# Mutating a minibinder against an Hpt domain-containing protein

The target is an Hpt domain-containing protein from Candidatus Aminicenantes bacterium.

Target sequence: MTQGKKSLEPEVIDLPSVLERIGGDETFLQELLKIYLEEFQSKVSELEKAVANQNFSAIQELGHSLKGSSANLSLLELQRVAYSIEMAGREANLGQSQENLKKIKEAFDRLRTYLADCNWWKSSE

Starting binder sequence: MSSAKKKLVKKYAKEIKKVNPSRAREFAAVLEKNPEVDDDVAEKLFEIAMKSDDEVKISDVKELAAESDPKNRRVVLAFLIYVIGASDD

This is the structural model for those sequences.
């Protein structure tokens, strides 16, 4: 009945789904999320360059990669926006590439905000 | 990355491509970004990458991560995040 910690939305992270997949191991999830957070910054930097250079093949590949990694961790909003990035690259649509670059940064900020308020995340580090 | 390690990664990626092209691309990317991974760990990751989606068990990757020193563990975790979930299309 009582919610000890309020999740922003299931879209940020579907915790039941990802925990079931990894055997309920919250410590392991924390390790995976730390790697994801570190690698996301690198991938966004690559995506920024790809958009600036109108390199639509790279935009498509980065979107595909972000979609897969986000799906693995049940990061539903990030997954959805990454799919839109992949499609913008496939269609060579610069306007949509620029819009979705902004959106994926916002989705990442929501994940970071969510994790900053998680008791299991704070107690781990 | 040594020339021998680059050849090994290319050989592994070529074999993975025969069964899962998306994993092949991600496998090469993860290994190239983490050139200090031990060869025996890279081989174990290759063996996991060759499995069909139905045969891949997250527990196998988790066990490998638990056995690995910190440098290798990082590569194993990146592999789980980026390679295991890669779709063929």
């Amino acid at each position: 009945m009582t919610q000890g910690k309020k999740s922003l939305e299931p879209e940020v992270i579907d915790l039941p789904s990802v925990l079931e997949r990894i055997g309920g191991d919250e410590t392991f999830l924390q390790e995976l999320l730390k790697i994801y957070l570190e690698e996301f910054q690198s991938k966004v930097s690559e995506l920024e360059k790809a958009v600036a250079n109108q390199n639509f093949s790279a935009i498509q590949e980065l979107g595909h990669s972000l979609k897969g990694s986000s799906a693995n961790l049940s990061l539903l909003e990030l997954q959805r926006v990454a799919y839109s990035i992949e499609m913008a690259g496939r269609e060579a649509n610069l306007g949509q590439s620029q819009e979705n670059l902004k959106k994926i940064k916002e989705a990442f900020d929501r994940l970071r905000t969510y994790l900053a308020d998680c008791n299991w995340w704070k107690s781990s580090e | 990355m040594s020339s021998a390690k680059k050849k090994l990664v290319k050989k592994y990626a070529k074999e993975i491509k025969k069964v899962n092209p998306s994993r092949a691309r991600e496998f090469a990317a993860v290994l190239e970004k983490n050139p200090e991974v031990d060869d025996d760990v890279a081989e174990k990751l290759f063996e996991i990458a060759m499995k069909s989606d139905d045969e891949v068990k997250i527990s196998d990757v988790k066990e490998l991560a638990a056995e690995s020193d910190p440098k290798n563990r990082r590569v194993v975790l990146a592999f789980l995040i980026y390679v295991i979930g890669a779709s063929d299309d």

All structures and outcomes here are a structural model's predictions, and none has been verified by measurement.

## 1. E26V+I58V+Y82Q

E26V+I58V+Y82Q gave a large predicted loss against the starting design, which remained the current lead. Binder V26 could not keep glutamate's hydrogen bond to target S65, and the shorter V58 touched target I22 but no longer R21. Binder Q82 made a backbone hydrogen bond with target N72, but gave up the ring's packing against E39, K43 and S69. Any of these losses could have contributed.

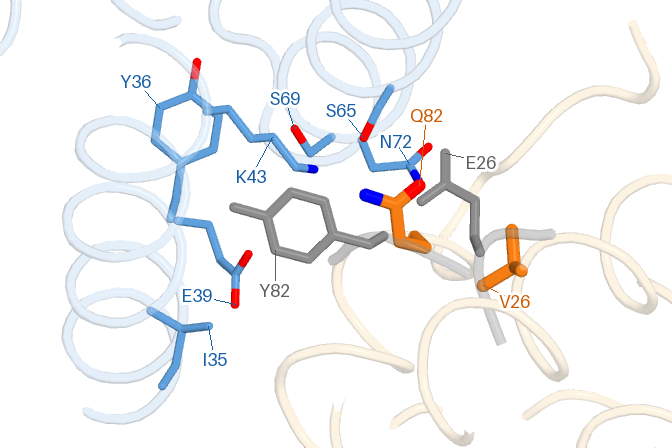
Binder Y82Q and E26V near target E39, K43, S65 and S69, with old side chains gray, new ones orange and target residues blue. In every panel, a dashed line is a polar contact in that particular model; the text goes by what most predictions agree on, which may be fewer bonds.

## 2. E26M+K33R+D89A

With E26M+K33R+D89A, predicted affinity fell. Binder R33 gained a hydrogen bond to target S42 and a salt bridge to E46, while A89 dropped only a faint contact with target H64. Binder M26 rested against target S65 without hydrogen bonding to it, which may have outweighed the additions.

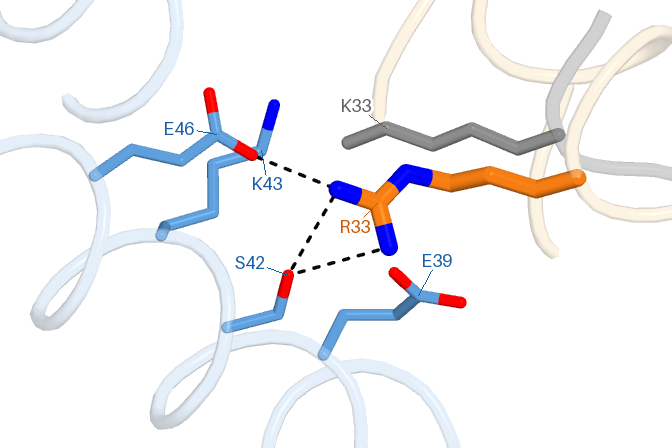
Binder K33R beside target E39, S42, K43 and E46.

## 3. K33D+I58Y+R74Y

K33D+I58Y+R74Y was computed to be unfavorable. Binder D33 lost a marginal contact, and Y58 added a hydrogen bond to target N72. Binder Y74 still lay against target I35, but traded salt bridges with E38 and E39 for a hydrogen bond to E39. The contacts did not single out a cause.

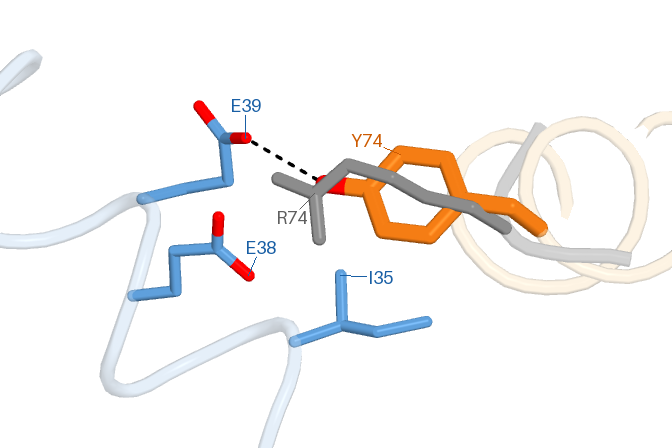
Binder R74Y with target I35, E38 and E39.

## 4. A65M+R74K+L77Y

Predicted affinity fell sharply for A65M+R74K+L77Y, and the model could not place the binder with confidence. Binder L77 had nestled among target F28, E31, L32 and I35, and binder A65 had grazed F28. Enlarging both may have crowded that patch, though R74K could also have mattered.

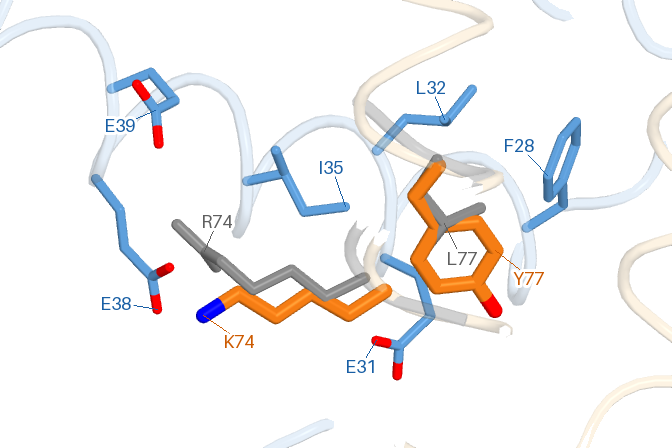
Binder L77Y and R74K with target F28, E31, L32, I35, E38 and E39.

## 5. K62M+R74N

K62M+R74N brought a large predicted loss. Binder M62 packed against target I22 and F28, but lacked lysine's salt bridge to D25 and hydrogen bond to the I22 backbone. Binder N74 lost the bridges to target E38 and E39 and only brushed I35. Removing both charged contacts together may have been too costly.

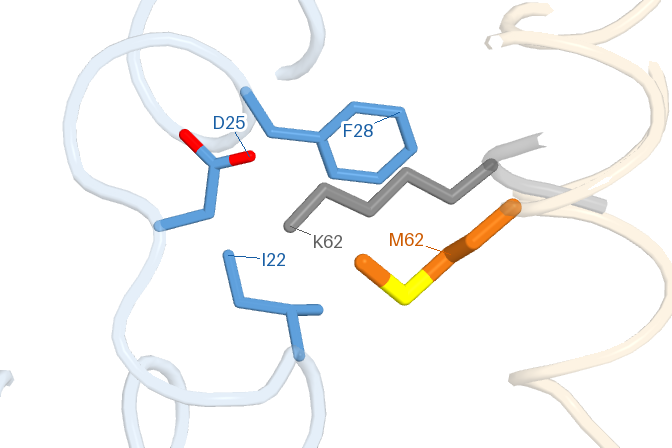
Binder K62M beside target I22, D25 and F28.

## 6. A78I+Y82F

Predicted affinity rose with A78I+Y82F, and this mutant became the current lead. Where binder A78 had hardly reached target I35, the larger I78 packed against E39. Binder F82 kept tyrosine's contacts with target E39, K43 and S69, suggesting the hydroxyl was dispensable. Added nonpolar packing plausibly helped, even though binder K62 lost its hydrogen bond to target I22.

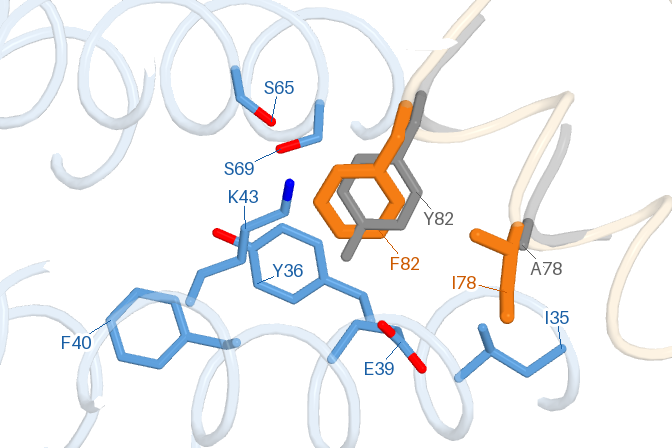
Binder Y82F and A78I near target I35, Y36, E39, K43 and S69.

## 7. A29N+R74Q+L80Y

A29N+R74Q+L80Y was computed to be favorable and took over as the current lead. Binder Y80 kept the contact with target L32 and the backbone hydrogen bond with N72, and now packed against I22 and N72 instead of F28. Binder I81 also reached target L73. Binder Q74 lay against target I35 without arginine's salt bridges, and N29 just grazed target K43. The broader packing was a plausible, but not isolated, cause.

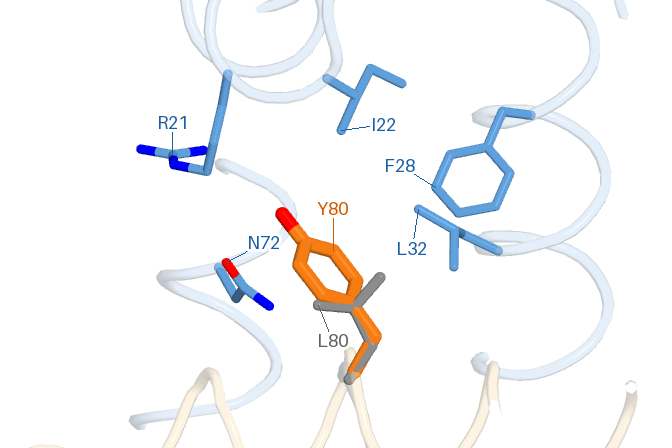
Binder L80Y among target R21, I22, F28, L32 and N72.

## 8. N29D+F82H+G85R

For N29D+F82H+G85R, the predicted loss was large. Binder H82 hydrogen bonded to target E39 but surrendered phenylalanine's packing, and D29 made no lasting contact. Binder R85 pressed against target G68, where glycine had needed little room. The binder may have shifted, since its S22, R25 and E26 lost their respective contacts with target H64, E61 and S65.

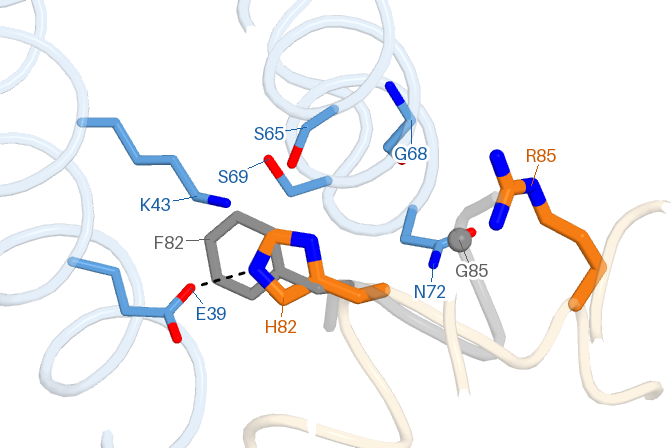
Binder F82H and G85R near target E39, K43, G68, S69 and N72.

## 9. K57D+Q74R

K57D+Q74R left predicted affinity about the same, and the current lead stood. Binder position 57 had no stable target contact with either side chain. Binder R74 restored the salt bridges to target E38 and E39, which apparently added little, perhaps because exposed charges are already well satisfied by water.

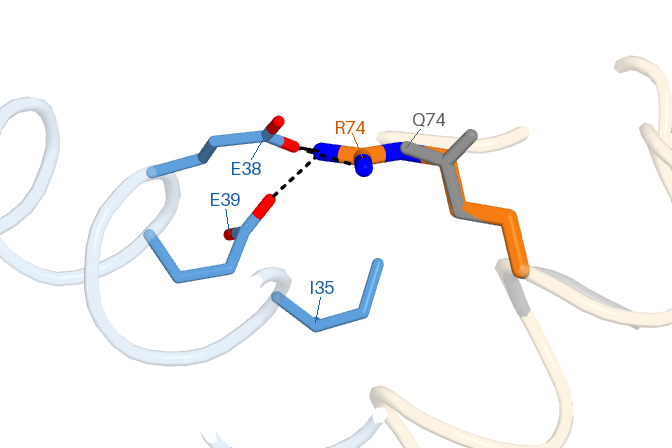
Binder Q74R with target I35, E38 and E39.

## 10. Y80F+I81Y

Y80F+I81Y was computed to be strongly unfavorable. Binder F80 lost touch with target I22. Binder Y81 retained isoleucine's contacts with target L32, I35, Y36, S69 and L73, and added hydrogen bonds to the backbone of L32 and L33. These changes hardly explained so large a drop, though the ring may have fitted poorly in a space suited to isoleucine.

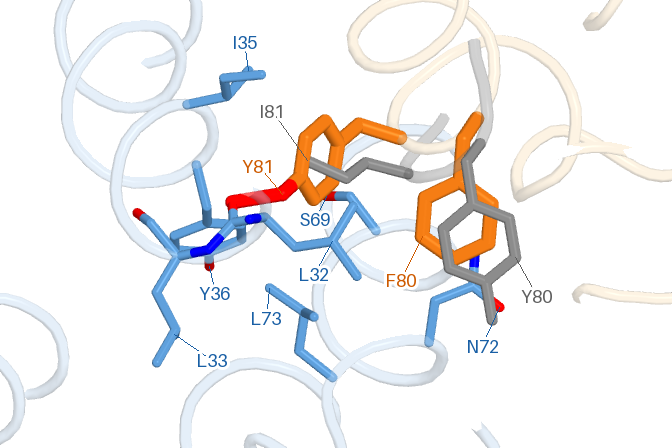
Binder I81Y and Y80F near target L32, L33, I35, Y36, N72 and L73.

## 11. K71I+Q74R+S87T

With K71I+Q74R+S87T, predicted affinity held roughly steady. Binder I71, like the lysine before it, made no lasting contact, and T87 preserved the backbone hydrogen bond with target H64. Binder R74 again bridged to target E38 and E39, this time without packing against I35, and again no benefit showed.

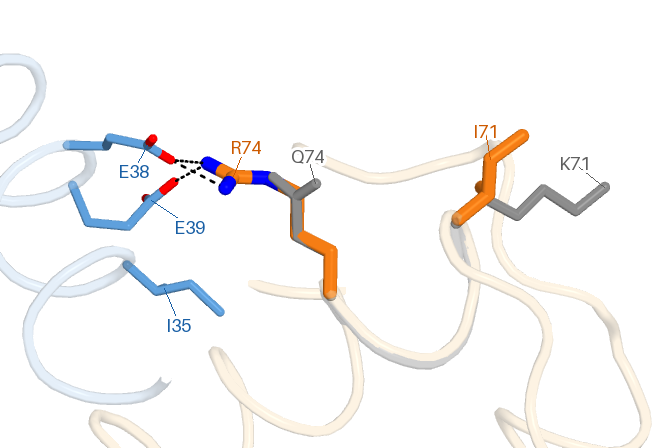
Binder Q74R and K71I, with target I35, E38 and E39.

## 12. E26Y+K33A

A predicted loss followed E26Y+K33A. Binder Y26 spread across target E61, H64 and S65 but lacked the hydrogen bond to S65, and binder S22 lost its bond to H64. Binder A33 gave up both a salt bridge to target E46 and a like-charge encounter with K43. As in the earlier mutants at position 26, packing may have been a poor substitute for a hydrogen bond.

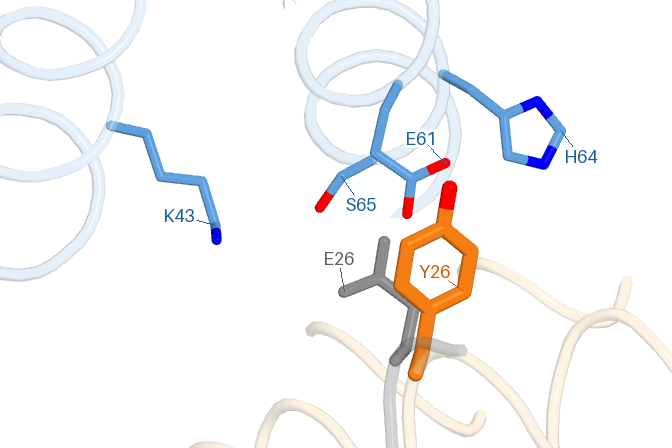
Binder E26Y with target K43, E61, H64 and S65.

## 13. Y80H+I81Q

Predicted affinity fell steeply with Y80H+I81Q. Binder H80 touched target F28 and L32 but let go of I22 and N72. Binder Q81 gained a backbone hydrogen bond with target N72, yet kept only S69 of isoleucine's five packing partners. These polar side chains probably left the hydrophobic patch poorly covered.

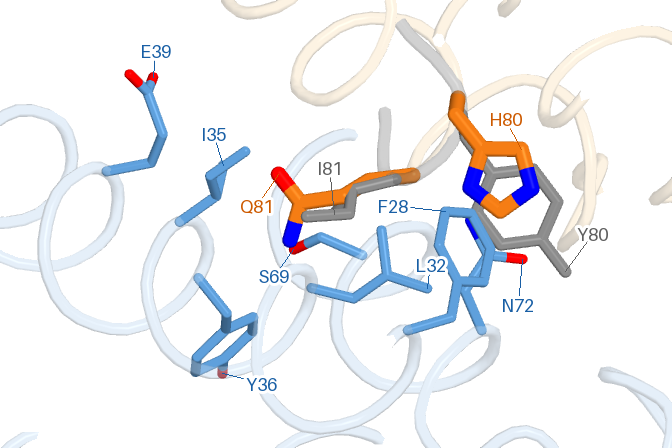
Binder I81Q and Y80H near target F28, L32, I35, Y36, S69 and N72.

## 14. R73A+I81Y

R73A+I81Y produced a large predicted loss, with no reliable binding pose. Alanine could not supply binder R73's salt bridge to target E31. This second setback with tyrosine at binder position 81 strengthened the suspicion that the ring was too bulky, although neither mutant tested it alone.

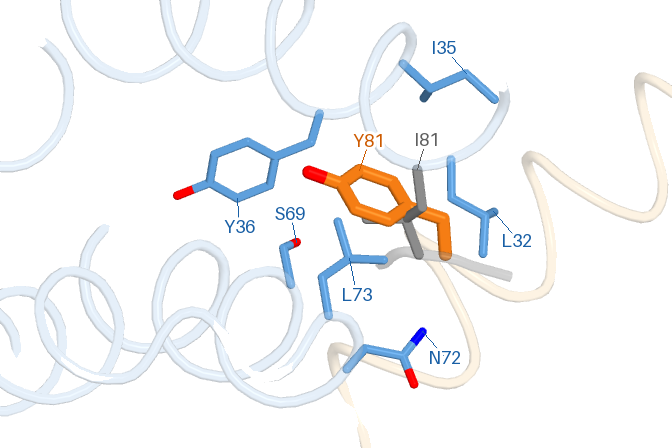
Binder I81Y among target L32, I35, Y36, S69, N72 and L73.

## 15. R25E+S87Q

R25E+S87Q was computed to be about neutral. Binder R25 had packed against target E61, whereas E25 put a like charge beside it. Binder Q87 kept the backbone hydrogen bond with target H64 and added packing against G68. The effects may have been small, or may have cancelled.

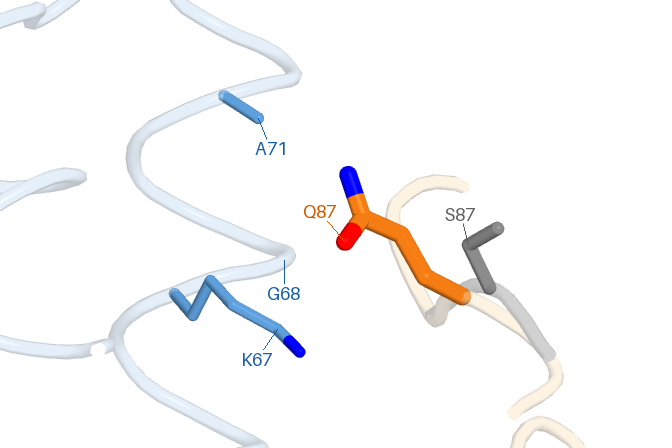
Binder S87Q near target K67, G68 and A71.

## 16. K33S+S87K

Predicted affinity scarcely moved for K33S+S87K. Binder S33 shed both the attraction to target E46 and the repulsion from K43, so binder K33 appeared dispensable. This pointed toward E26Y as the likelier problem in mutant 12. Binder K87 maintained the backbone hydrogen bond with target H64.

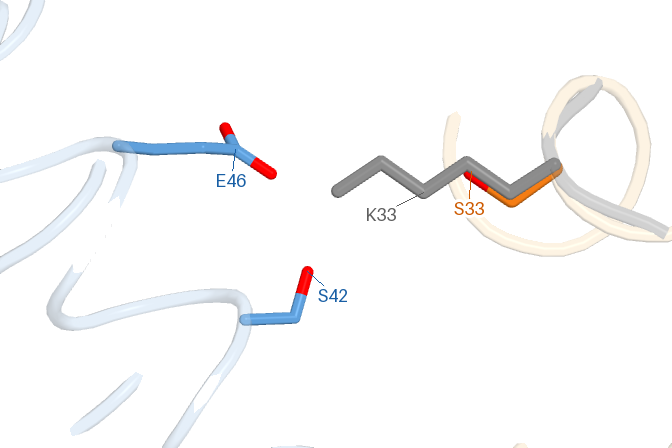
Binder K33S beside target S42 and E46.

## 17. L77D+I81E

L77D+I81E was computed to be highly unfavorable. Binder D77 lost leucine's packing and placed a negative charge near target E31, whose salt bridge with binder R73 disappeared. Binder E81 still touched target L32, I35 and Y36, but brought a carboxylate to a largely nonpolar surface, where shedding its water was probably expensive.

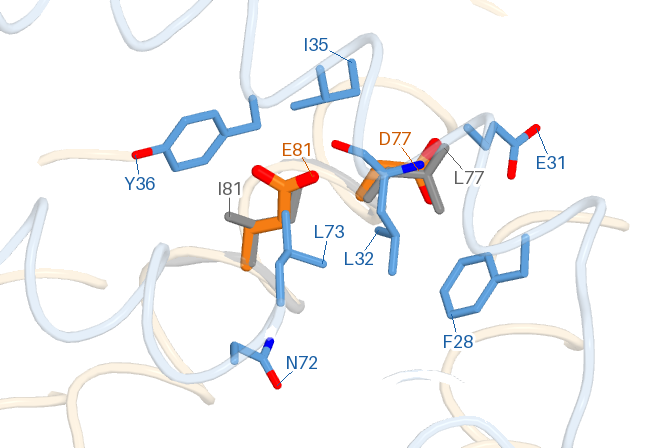
Binder I81E and L77D near target F28, E31, L32, I35, Y36 and L73.

## What the predictions favor

The best design was mutant 7, which carried A29N+R74Q+A78I+L80Y+Y82F and had a confidently modelled interface.

Final binder sequence: MSSAKKKLVKKYAKEIKKVNPSRAREFANVLEKNPEVDDDVAEKLFEIAMKSDDEVKISDVKELAAESDPKNRQVVLIFYIFVIGASDD

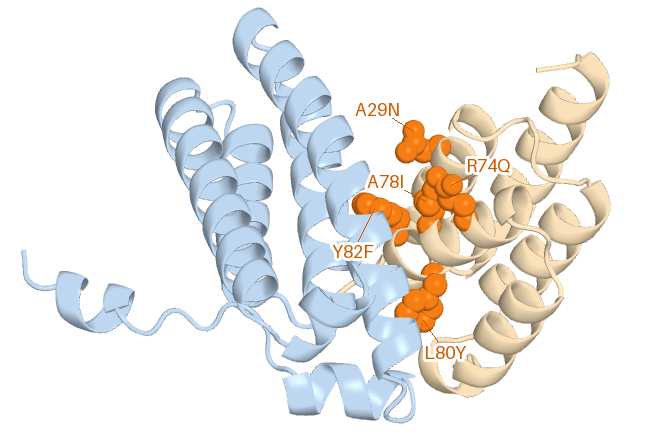
The final complex, with the target pale blue, the binder pale orange and side chains that differ from the start as orange spheres.

The predictions favor a binder helix that covers the target's hydrophobic patch of I22, F28, L32, I35, Y36 and L73. On that helix, they favor medium-sized aliphatic side chains at L77 and I81, and tyrosine at 80 to span target I22, L32 and N72. Binder I78 against target E39, and F82 against E39, K43 and S69, extend the packing. Because mutations always came in groups, these individual preferences are inferences.

Around the patch, the predictions favor keeping binder E26's hydrogen bond to target S65 and the salt bridges from binder K62 to target D25 and binder R73 to target E31. Binder position 74 accepts glutamine or arginine, and positions 25, 33, 57, 71 and 87 appear to tolerate some change.

The changes to avoid, judging by the predicted losses, are acidic or aromatic side chains at binder positions 77 and 81, glutamine at 81 or 82, histidine at 80 or 82, and possibly added bulk at 65 or 85. Extra hydrogen bonds or salt bridges are not expected to make up for poorer packing on the hydrophobic patch.